# Designing a minibinder against Photorhabdus SecD

The target is the Photorhabdus preprotein translocase subunit SecD, or possibly one domain of it. The binding site consists of β-strands and neighbouring loops, and the binder has 70 residues.

Target sequence: MRSLLVIMLLLSVITGCSSNPDKQVQIEQGLKFAFSSGDKFILTQACTAQIDYLGADESGNNQLAIVVKKDKPCFPHLDTLINKNVGSQVTISFKGIPIISNTIQTALGPSFRMSIKDTEQAMNIVNALKN

Starting binder: QSSKEARKEFRKRYRKFLKRFRKKYGKGYKKYLRRLKKFYRKKGAKSDEELLDPLEDYLANNVFYPAPDD

Here is the predicted structure of the unmutated complex.
């Protein structure tokens, strides 16, 4: 029993030193939707059917067009959370950094747009989710 | 005279809003606008005049929205 515990601790230390698994688990690859209810959804590259940079609008805000895949863990899951949280706030973050916060007025469907002030951040999101 | 001027100014402001809204949300804008009006009515807007302020604020400040229907 003591030898097993020492081996488990040594493996944890080696893994932590080489890749830092806690940090990898906390740095999610994609757009995190955090609802004020406590619900969350991660839009990963695997769930992204299409993402396009549409350019800046008249106010200089970058427009992204996103299409979510229709597979159960993708759009149906996101749609359920969006509809549950109509009237509440959602915060969307990328690599742990909040990007936008918005009150949900209505269902969005699988095709929606995001308006992002920072051009570099918008392009980083496109590159991360683009297939 | 003053109430006539208020009605004219409201209609002018509303037409300007619709033009901007259609430009942003495309040909399917009426369906989306109807859903937004339903939301703000549930929040307490009791007239078209009371709807216009939150709708203009939405148009100016909303950053997460459905793709236009075409």
């Amino acid at each position: 029993m003591r030898s097993l515990l020492v081996i488990m601790l040594l493996l944890s230390v080696i893994t932590g030193c080489s890749s830092n698994p806690d940090k990898q688990v906390q740095i999610e690859q994609g757009l995190k939707f955090a609802f004020s209810s406590g619900d969350k959804f991660i839009l990963t590259q695997a769930c992204t059917a299409q993402i396009d940079y549409l350019g800046a609008d008249e106010s200089g805000n970058n427009q992204l067009a996103i299409v979510v895949k229709k597979d159960k863990p993708c759009f149906p899951h996101l749609d359920t959370l969006i509809n549950k949280n109509v009237g509440s706030q959602v915060t969307i973050s990328f690599k742990g950094i909040p990007i936008i916060s918005n009150t949900i007025q209505t269902a969005l469907g699988p095709s929606f747009r995001m308006s992002i002030k920072d051009t570099e951040q918008a392009m980083n999101i496109v590159n991360a989710l683009k297939n | 005279q003053s109430s006539k001027e208020a009605r004219k100014e409201f209609r002018k402001r509303y037409r300007k809003f619709l033009k901007r809204f259609r430009k942003k949300y495309g040909k399917g804008y009426k369906k989306y606008l109807r859903r937004l009006k339903k939301f703000y009515r549930k929040k307490g807007a009791k007239s078209d005049e009371e709807l216009l302020d939150p709708l203009e604020d939405y148009l100016a400040n909303n950053v997460f929205y459905p793709a236009p229907d075409d």

All structures and binding outcomes here are computed rather than measured. Each mutant is built on the best design so far and compared with it. Swaps are always in the binder, and target residues are marked as such.

## 1. F64L

F64, in the binder's strand, lies against target F33, I82, V90, I92, I100, N102, L108, F112 and M114. How does the smaller leucine fare?

Result: The mutant outperforms the start in silico, and F64L is kept. L64 reaches only target I92, I100, N102, L108 and F112. Lost contacts do not explain a gain, but leucine may fit this largely hydrophobic pocket more easily.

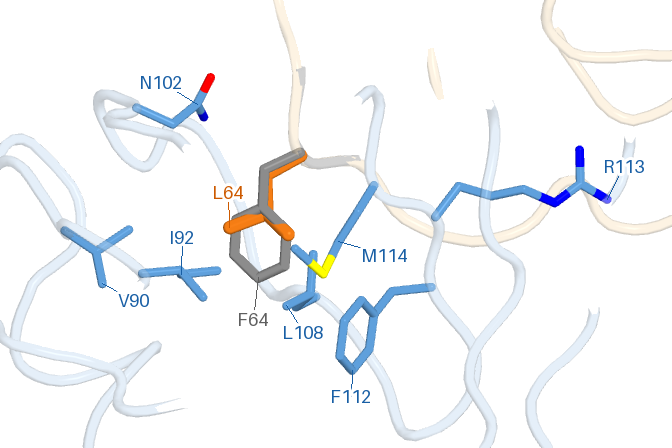
F64L near target I92, L108 and F112, with the old side chain gray, the new one orange and target residues blue. The close-ups each come from a single predicted structure, whose polar contacts are dashed; only those that persist from model to model count as bonds in the text.

## 2. R35K

R35, in helix 2, grazes target T106 and A107. What happens with lysine?

Result: Predicted affinity is about the same, so R35 stays. K35 keeps the positive charge and brushes only target T106, suggesting that little depends on this contact.

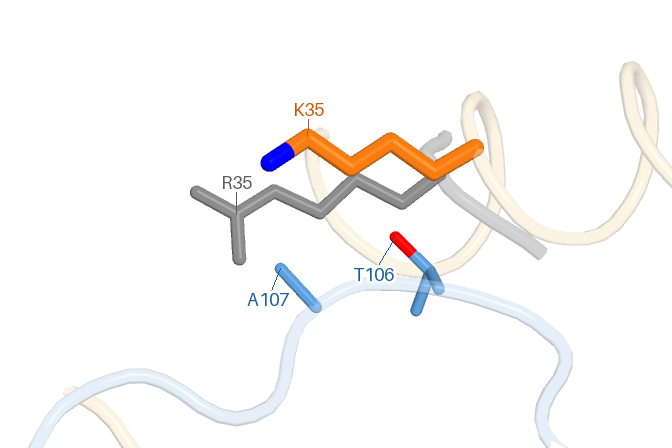
R35K beside target T106 and A107.

## 3. Y40H

Y40, also in helix 2, only just reaches target Q105. What does histidine do here?

Result: The prediction is essentially unchanged, and the swap is not kept. H40 hydrogen-bonds to target Q105, but that bond may merely replace one to water.

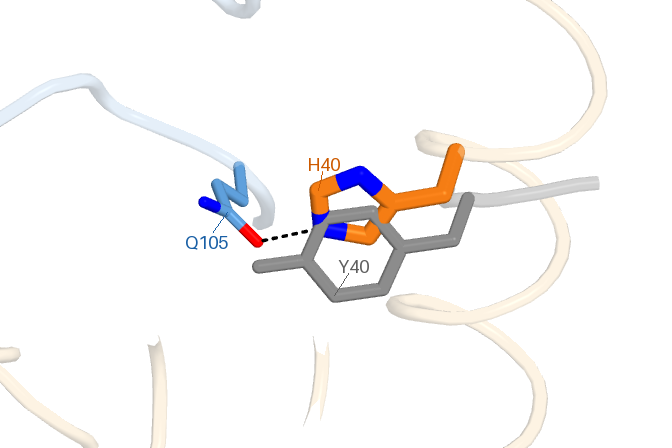
Y40H beside target Q105.

## 4. N62D

N62, in the loop before the binder's strand, hydrogen-bonds to target N102. How does its charged counterpart compare?

Result: The mutant falls far behind in the prediction, with no reliable bound arrangement. Aspartate has a similar shape but lacks the amide's hydrogen-bond donor, and its charge may be costly here.

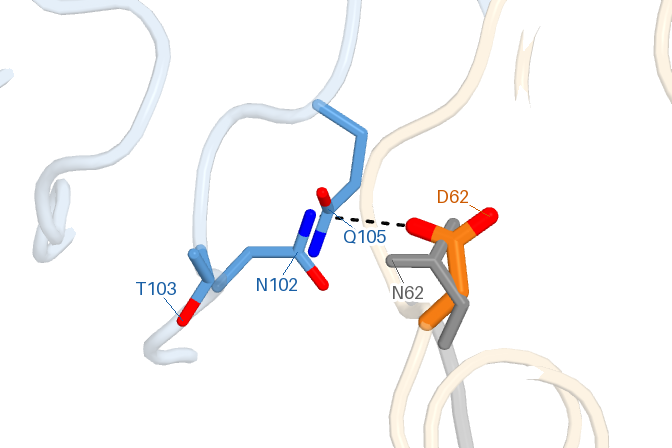
N62D near target N102, T103 and Q105.

## 5. Y32H/Y40H/V63P/D70N

In helix 2, Y32 rests on target T106 and Y40 grazes target Q105. Loop residue V63 contacts target I100, N102 and S115, with backbone hydrogen bonds to the last two. Terminal D70 has no lasting contact. What do these swaps do together?

Result: Predicted affinity is higher, and all four are carried forward. H32 only brushes target T106, which L36 now contacts, and H40 bonds to target Q105. P63 keeps the backbone bond to target S115 but loses that to N102, while N70 stays free. Proline may stiffen the approach to the strand, though no swap can be credited individually.

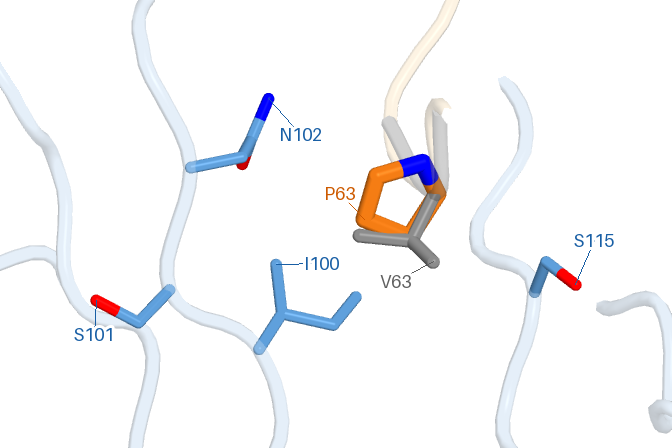
V63P near target I100, N102 and S115.

## 6. A67F

A67, just past the binder's strand, touches target S111 and pairs with its backbone. What follows from adding an aromatic ring?

Result: The mutant comes out ahead in the prediction and becomes the best design so far. F67 keeps the pairing and lies against target F112 and R113. P68 leaves target R113, while N70 gains contacts with target A65, F112 and R113. The ring probably covers surface that alanine cannot reach.

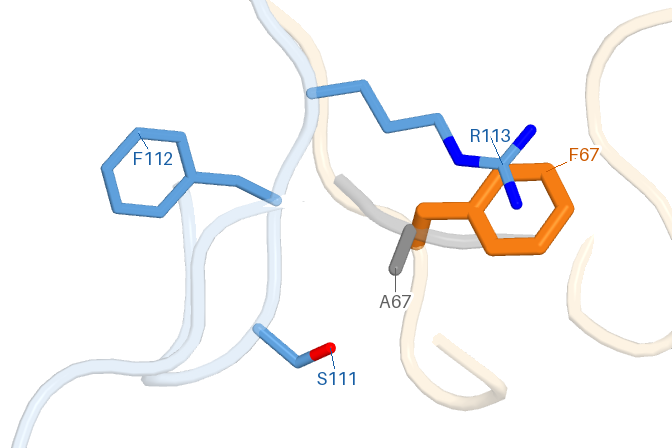
A67F beside target S111, F112 and R113.

## 7. Y58F/P63I/L64F/F67A

Y58, in helix 3, contacts target Q105, and P63 contacts target I100 and N102. L64 sits against target I92, L108 and F112, and F67 against target F112 and R113. How does this combination compare?

Result: Predicted affinity is much lower. F58 and I63 keep their predecessors' contacts and F64 touches more of the pocket, but A67 loses target R113 and N70 loses several contacts. Undoing two favourable swaps is a likely cause, though the other two may contribute.

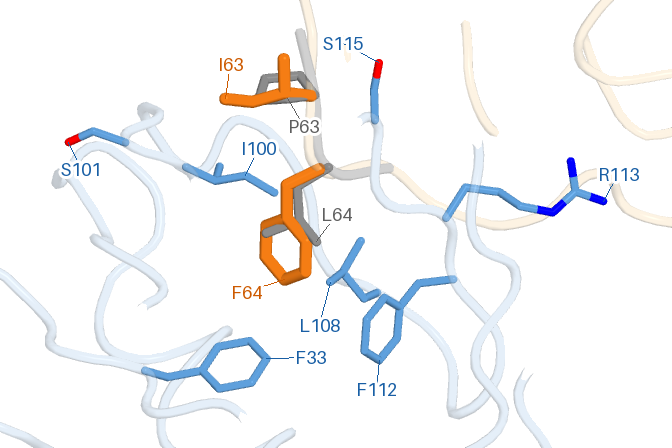
L64F and P63I near target F33, I100, L108, F112 and S115.

## 8. R35K

R35 now lightly touches target Q105, T106 and A107. What does lysine do in this setting?

Result: The two designs are level in silico, and R35 stays. K35 settles against target T106 while P66 loses that contact, possibly an even trade.

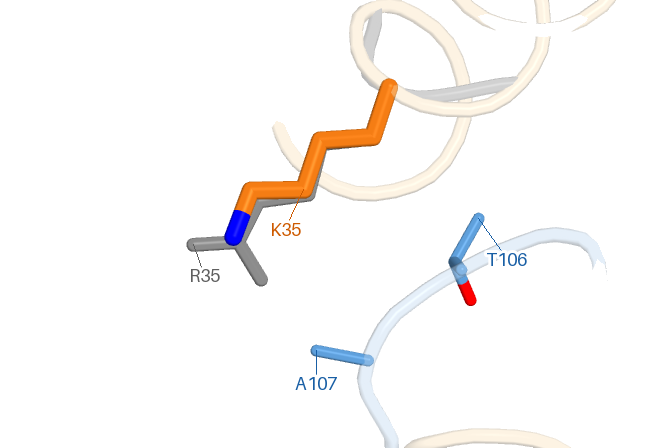
R35K next to target T106 and A107.

## 9. P63A

P63 lies against target I100 and N102 and pairs with the backbone of target S115. What if it becomes alanine?

Result: Predicted affinity hardly moves, and P63 stays. A63 keeps the pairing, and the backbones of A63 and L64 bond to target N102 in place of N62. Proline's rigidity therefore seems dispensable.

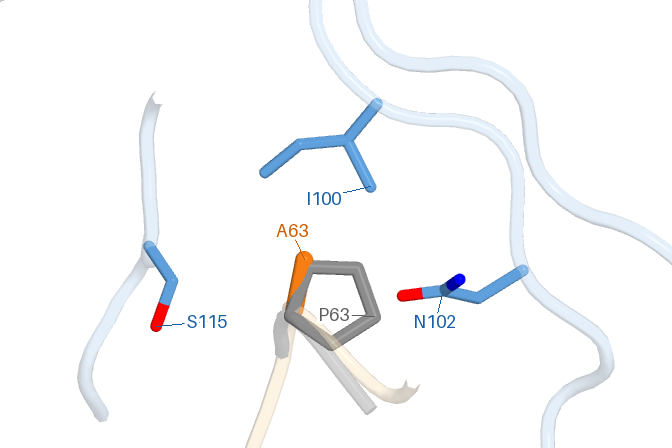
P63A near target I100, N102 and S115.

## 10. R35Q

R35 carries a positive charge at the edge of target Q105, T106 and A107. How does neutral glutamine compare?

Result: The mutant ties in the prediction and is not kept. Q35 contacts target T106 and bonds to the backbone of target A107, while P66 loses target T106. The charge appears unnecessary.

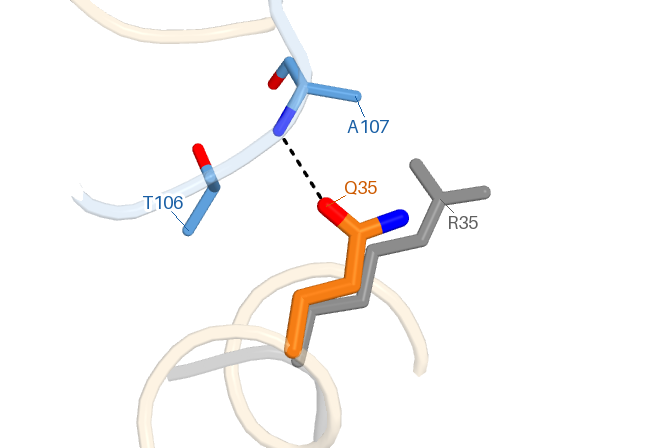
R35Q beside target T106 and A107.

## 11. R35K/L36F/F39H/Y65I

In helix 2, R35 skims the target loop, L36 rests on target Q105 and T106, and F39 covers target V86, G87 and Q105. Strand residue Y65 hydrogen-bonds to target Q63 and both contacts and pairs with target R113. What is the joint effect?

Result: The mutant underperforms badly in silico, with no dependable placement on the target. R35K alone is neutral, so suspicion falls on the others: added bulk at 36, polarity at 39, or the loss of tyrosine's ring and hydroxyl at 65.

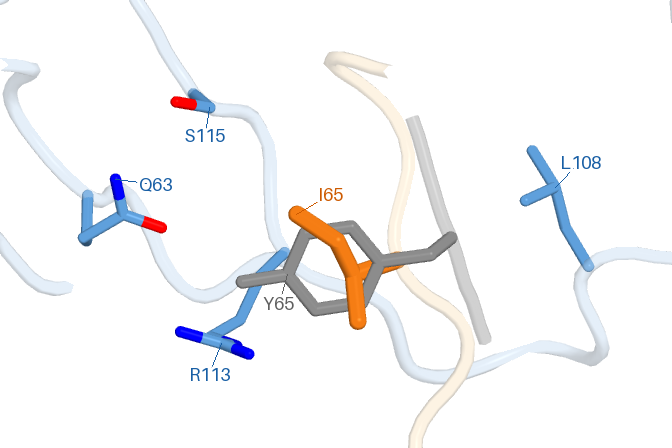
Y65I near target Q63, L108 and R113.

## 12. L64W

L64 occupies the pocket lined by target I92, L108 and F112. How does tryptophan fare?

Result: Predicted affinity is lower. W64 adds target F33, I82, V90 and M114, but both it and F67 lose target F112. Like phenylalanine, it touches more residues than leucine yet fares worse, suggesting that aromatic bulk fits this pocket poorly.

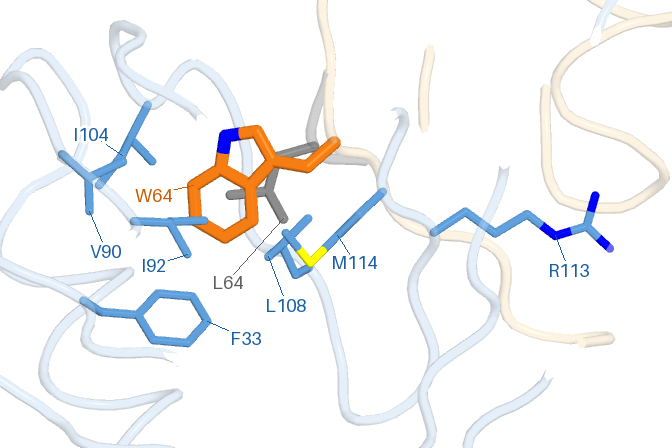
L64W among target F33, V90, I92, L108 and M114.

## 13. E9R/K37I/E49D/F67S

E9, K37 and E49, one in each helix, make no persistent target contact. F67 lies against target F112 and R113. What do these four swaps do?

Result: The mutant comes out behind in the prediction. The helical positions stay out of contact. S67 hydrogen-bonds to target S111 and F112, while N70 loses target A65, F112 and R113. Removing the ring is the likeliest cause, although the distant swaps could affect the fold.

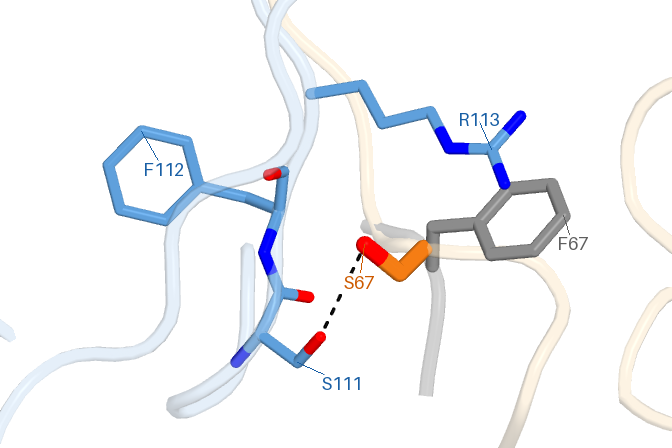
F67S beside target S111, F112 and R113.

## 14. N62D

N62 still hydrogen-bonds to target N102. How does aspartate fare now that P63 and F67 are present?

Result: The mutant underperforms in silico. D62 keeps the bond, but F67 and N70 lose target F112, and N70 also leaves target A65. Both tests suggest that a negative charge suits this spot poorly, even when the bond survives.

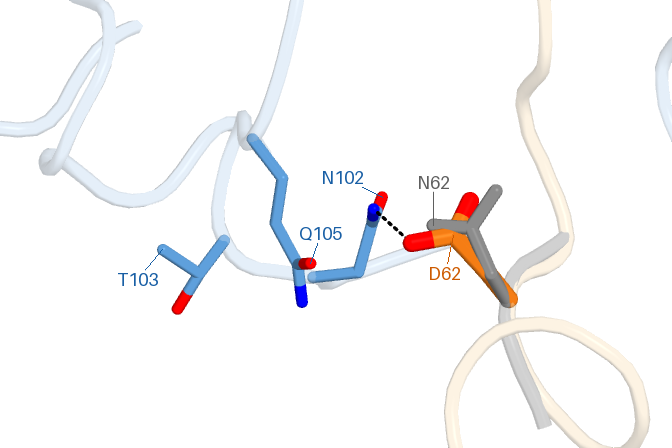
N62D next to target N102, T103 and Q105.

## 15. R41K/E49D/P63F/F67Y

Helical R41 and E49 have no stable target contact. P63 touches target I100 and N102, and F67 touches target F112 and R113. How does this set compare?

Result: Predicted affinity is similar, and none of the swaps is kept. K41 and D49 stay out of contact, F63 retains backbone pairing with target S115, and Y67 reproduces the contacts of F67. Position 63 seems tolerant, and either ring appears to serve at 67.

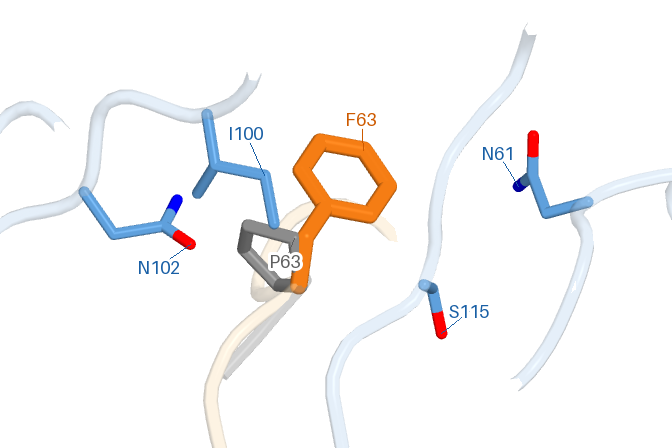
P63F near target I100, N102 and S115.

## 16. L36Q

L36 rests on target Q105 and T106. What does a polar side chain do against these polar residues?

Result: Predicted affinity drops sharply. Q36 makes only glancing contact with either. Leucine probably fits against their nonpolar carbon atoms, and may also support the binder's own fold.

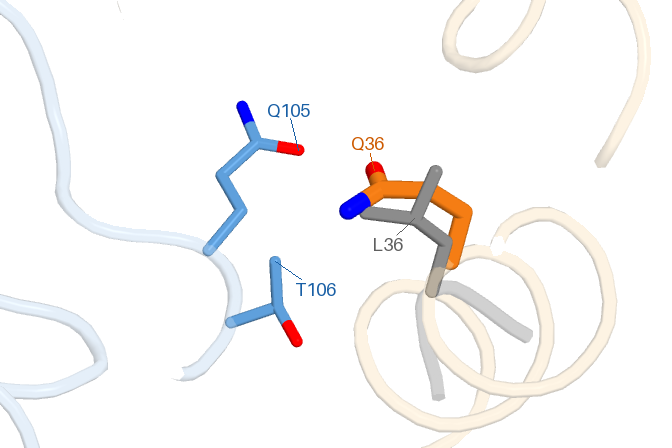
L36Q beside target Q105 and T106.

## 17. N70D

N70 touches target A65 and hydrogen-bonds to target S111, R113 and the F112 backbone. What happens when its side chain gains a negative charge?

Result: The mutant holds even in silico, and N70 stays. D70 exchanges those contacts for a salt bridge to target R113, and F67 loses target F112. The bridge may compensate, or the terminal contacts may matter little.

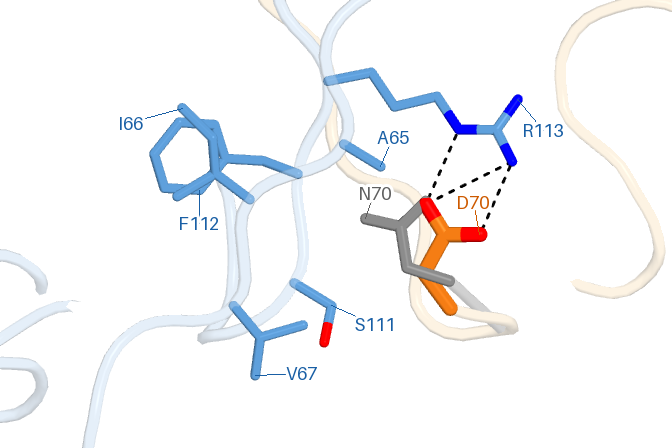
N70D near target A65, S111, F112 and R113.

## 18. P68T

P68, in the binder's tail, only grazes target S111. How does threonine compare?

Result: The mutant comes out behind in the prediction. T68 has no lasting contact, F67 loses target F112, and N70 loses target A65 and its bond to target S111. N70D tolerates similar losses, so contacts alone do not explain this. Proline may help by restraining the tail.

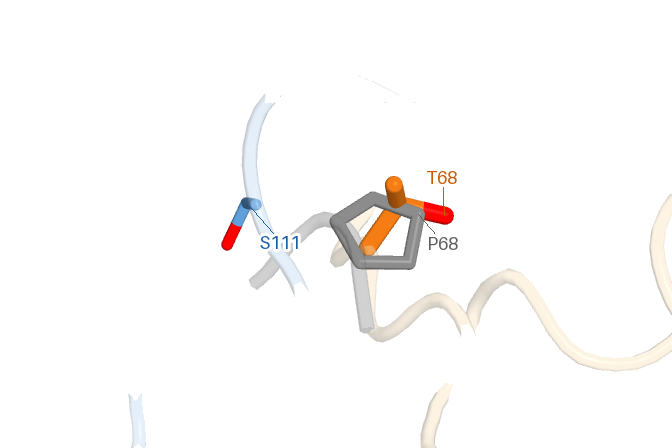
P68T beside target S111.

## 19. L36F

L36 lies between helix 2 and target Q105 and T106. What does a larger hydrophobic side chain do?

Result: Predicted affinity is far lower, and no trustworthy complex emerges. With glutamine also disfavoured, this position seems to need leucine's shape as well as its hydrophobicity. This swap could by itself account for the outcome of mutant 11.

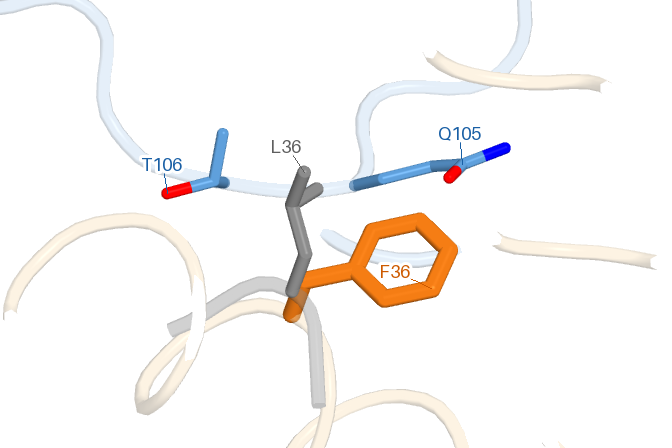
L36F beside target Q105 and T106.

## What the target wants

The best design overall is mutant 6, carrying Y32H/Y40H/V63P/F64L/A67F/D70N. It far outperforms the start in silico, and its interface is predicted with confidence.

Final binder: QSSKEARKEFRKRYRKFLKRFRKKYGKGYKKHLRRLKKFHRKKGAKSDEELLDPLEDYLANNPLYPFPDN

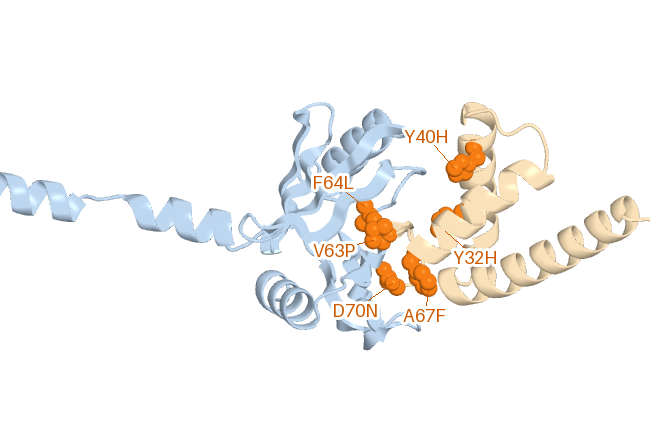
The final complex, with the target pale blue, the binder pale orange and side chains that differ from the start shown as orange spheres.

The predictions favour a short binder segment whose backbone pairs, at positions 63, 65 and 67, with target S115, R113 and S111. Its side chains do best with leucine at 64, in the pocket of target I92, L108 and F112, and an aromatic ring at 67, against target F112 and R113. Neutral N62 and proline at 68 are the preferred flanking residues.

On helix 2, the predictions favour leucine at 36 against target Q105 and T106. Binder F39, Y58 and Y65 also contribute contacts, as does the salt bridge from K23 to target E58, but none is tested alone. Positions 35, 40, 63 and 70 tolerate the alternatives tried individually.

The predictions argue against aspartate at 62, aromatic bulk at 64, small side chains at 67, threonine at 68, and glutamine or phenylalanine at 36. Extra contacts alone do not reliably raise predicted affinity.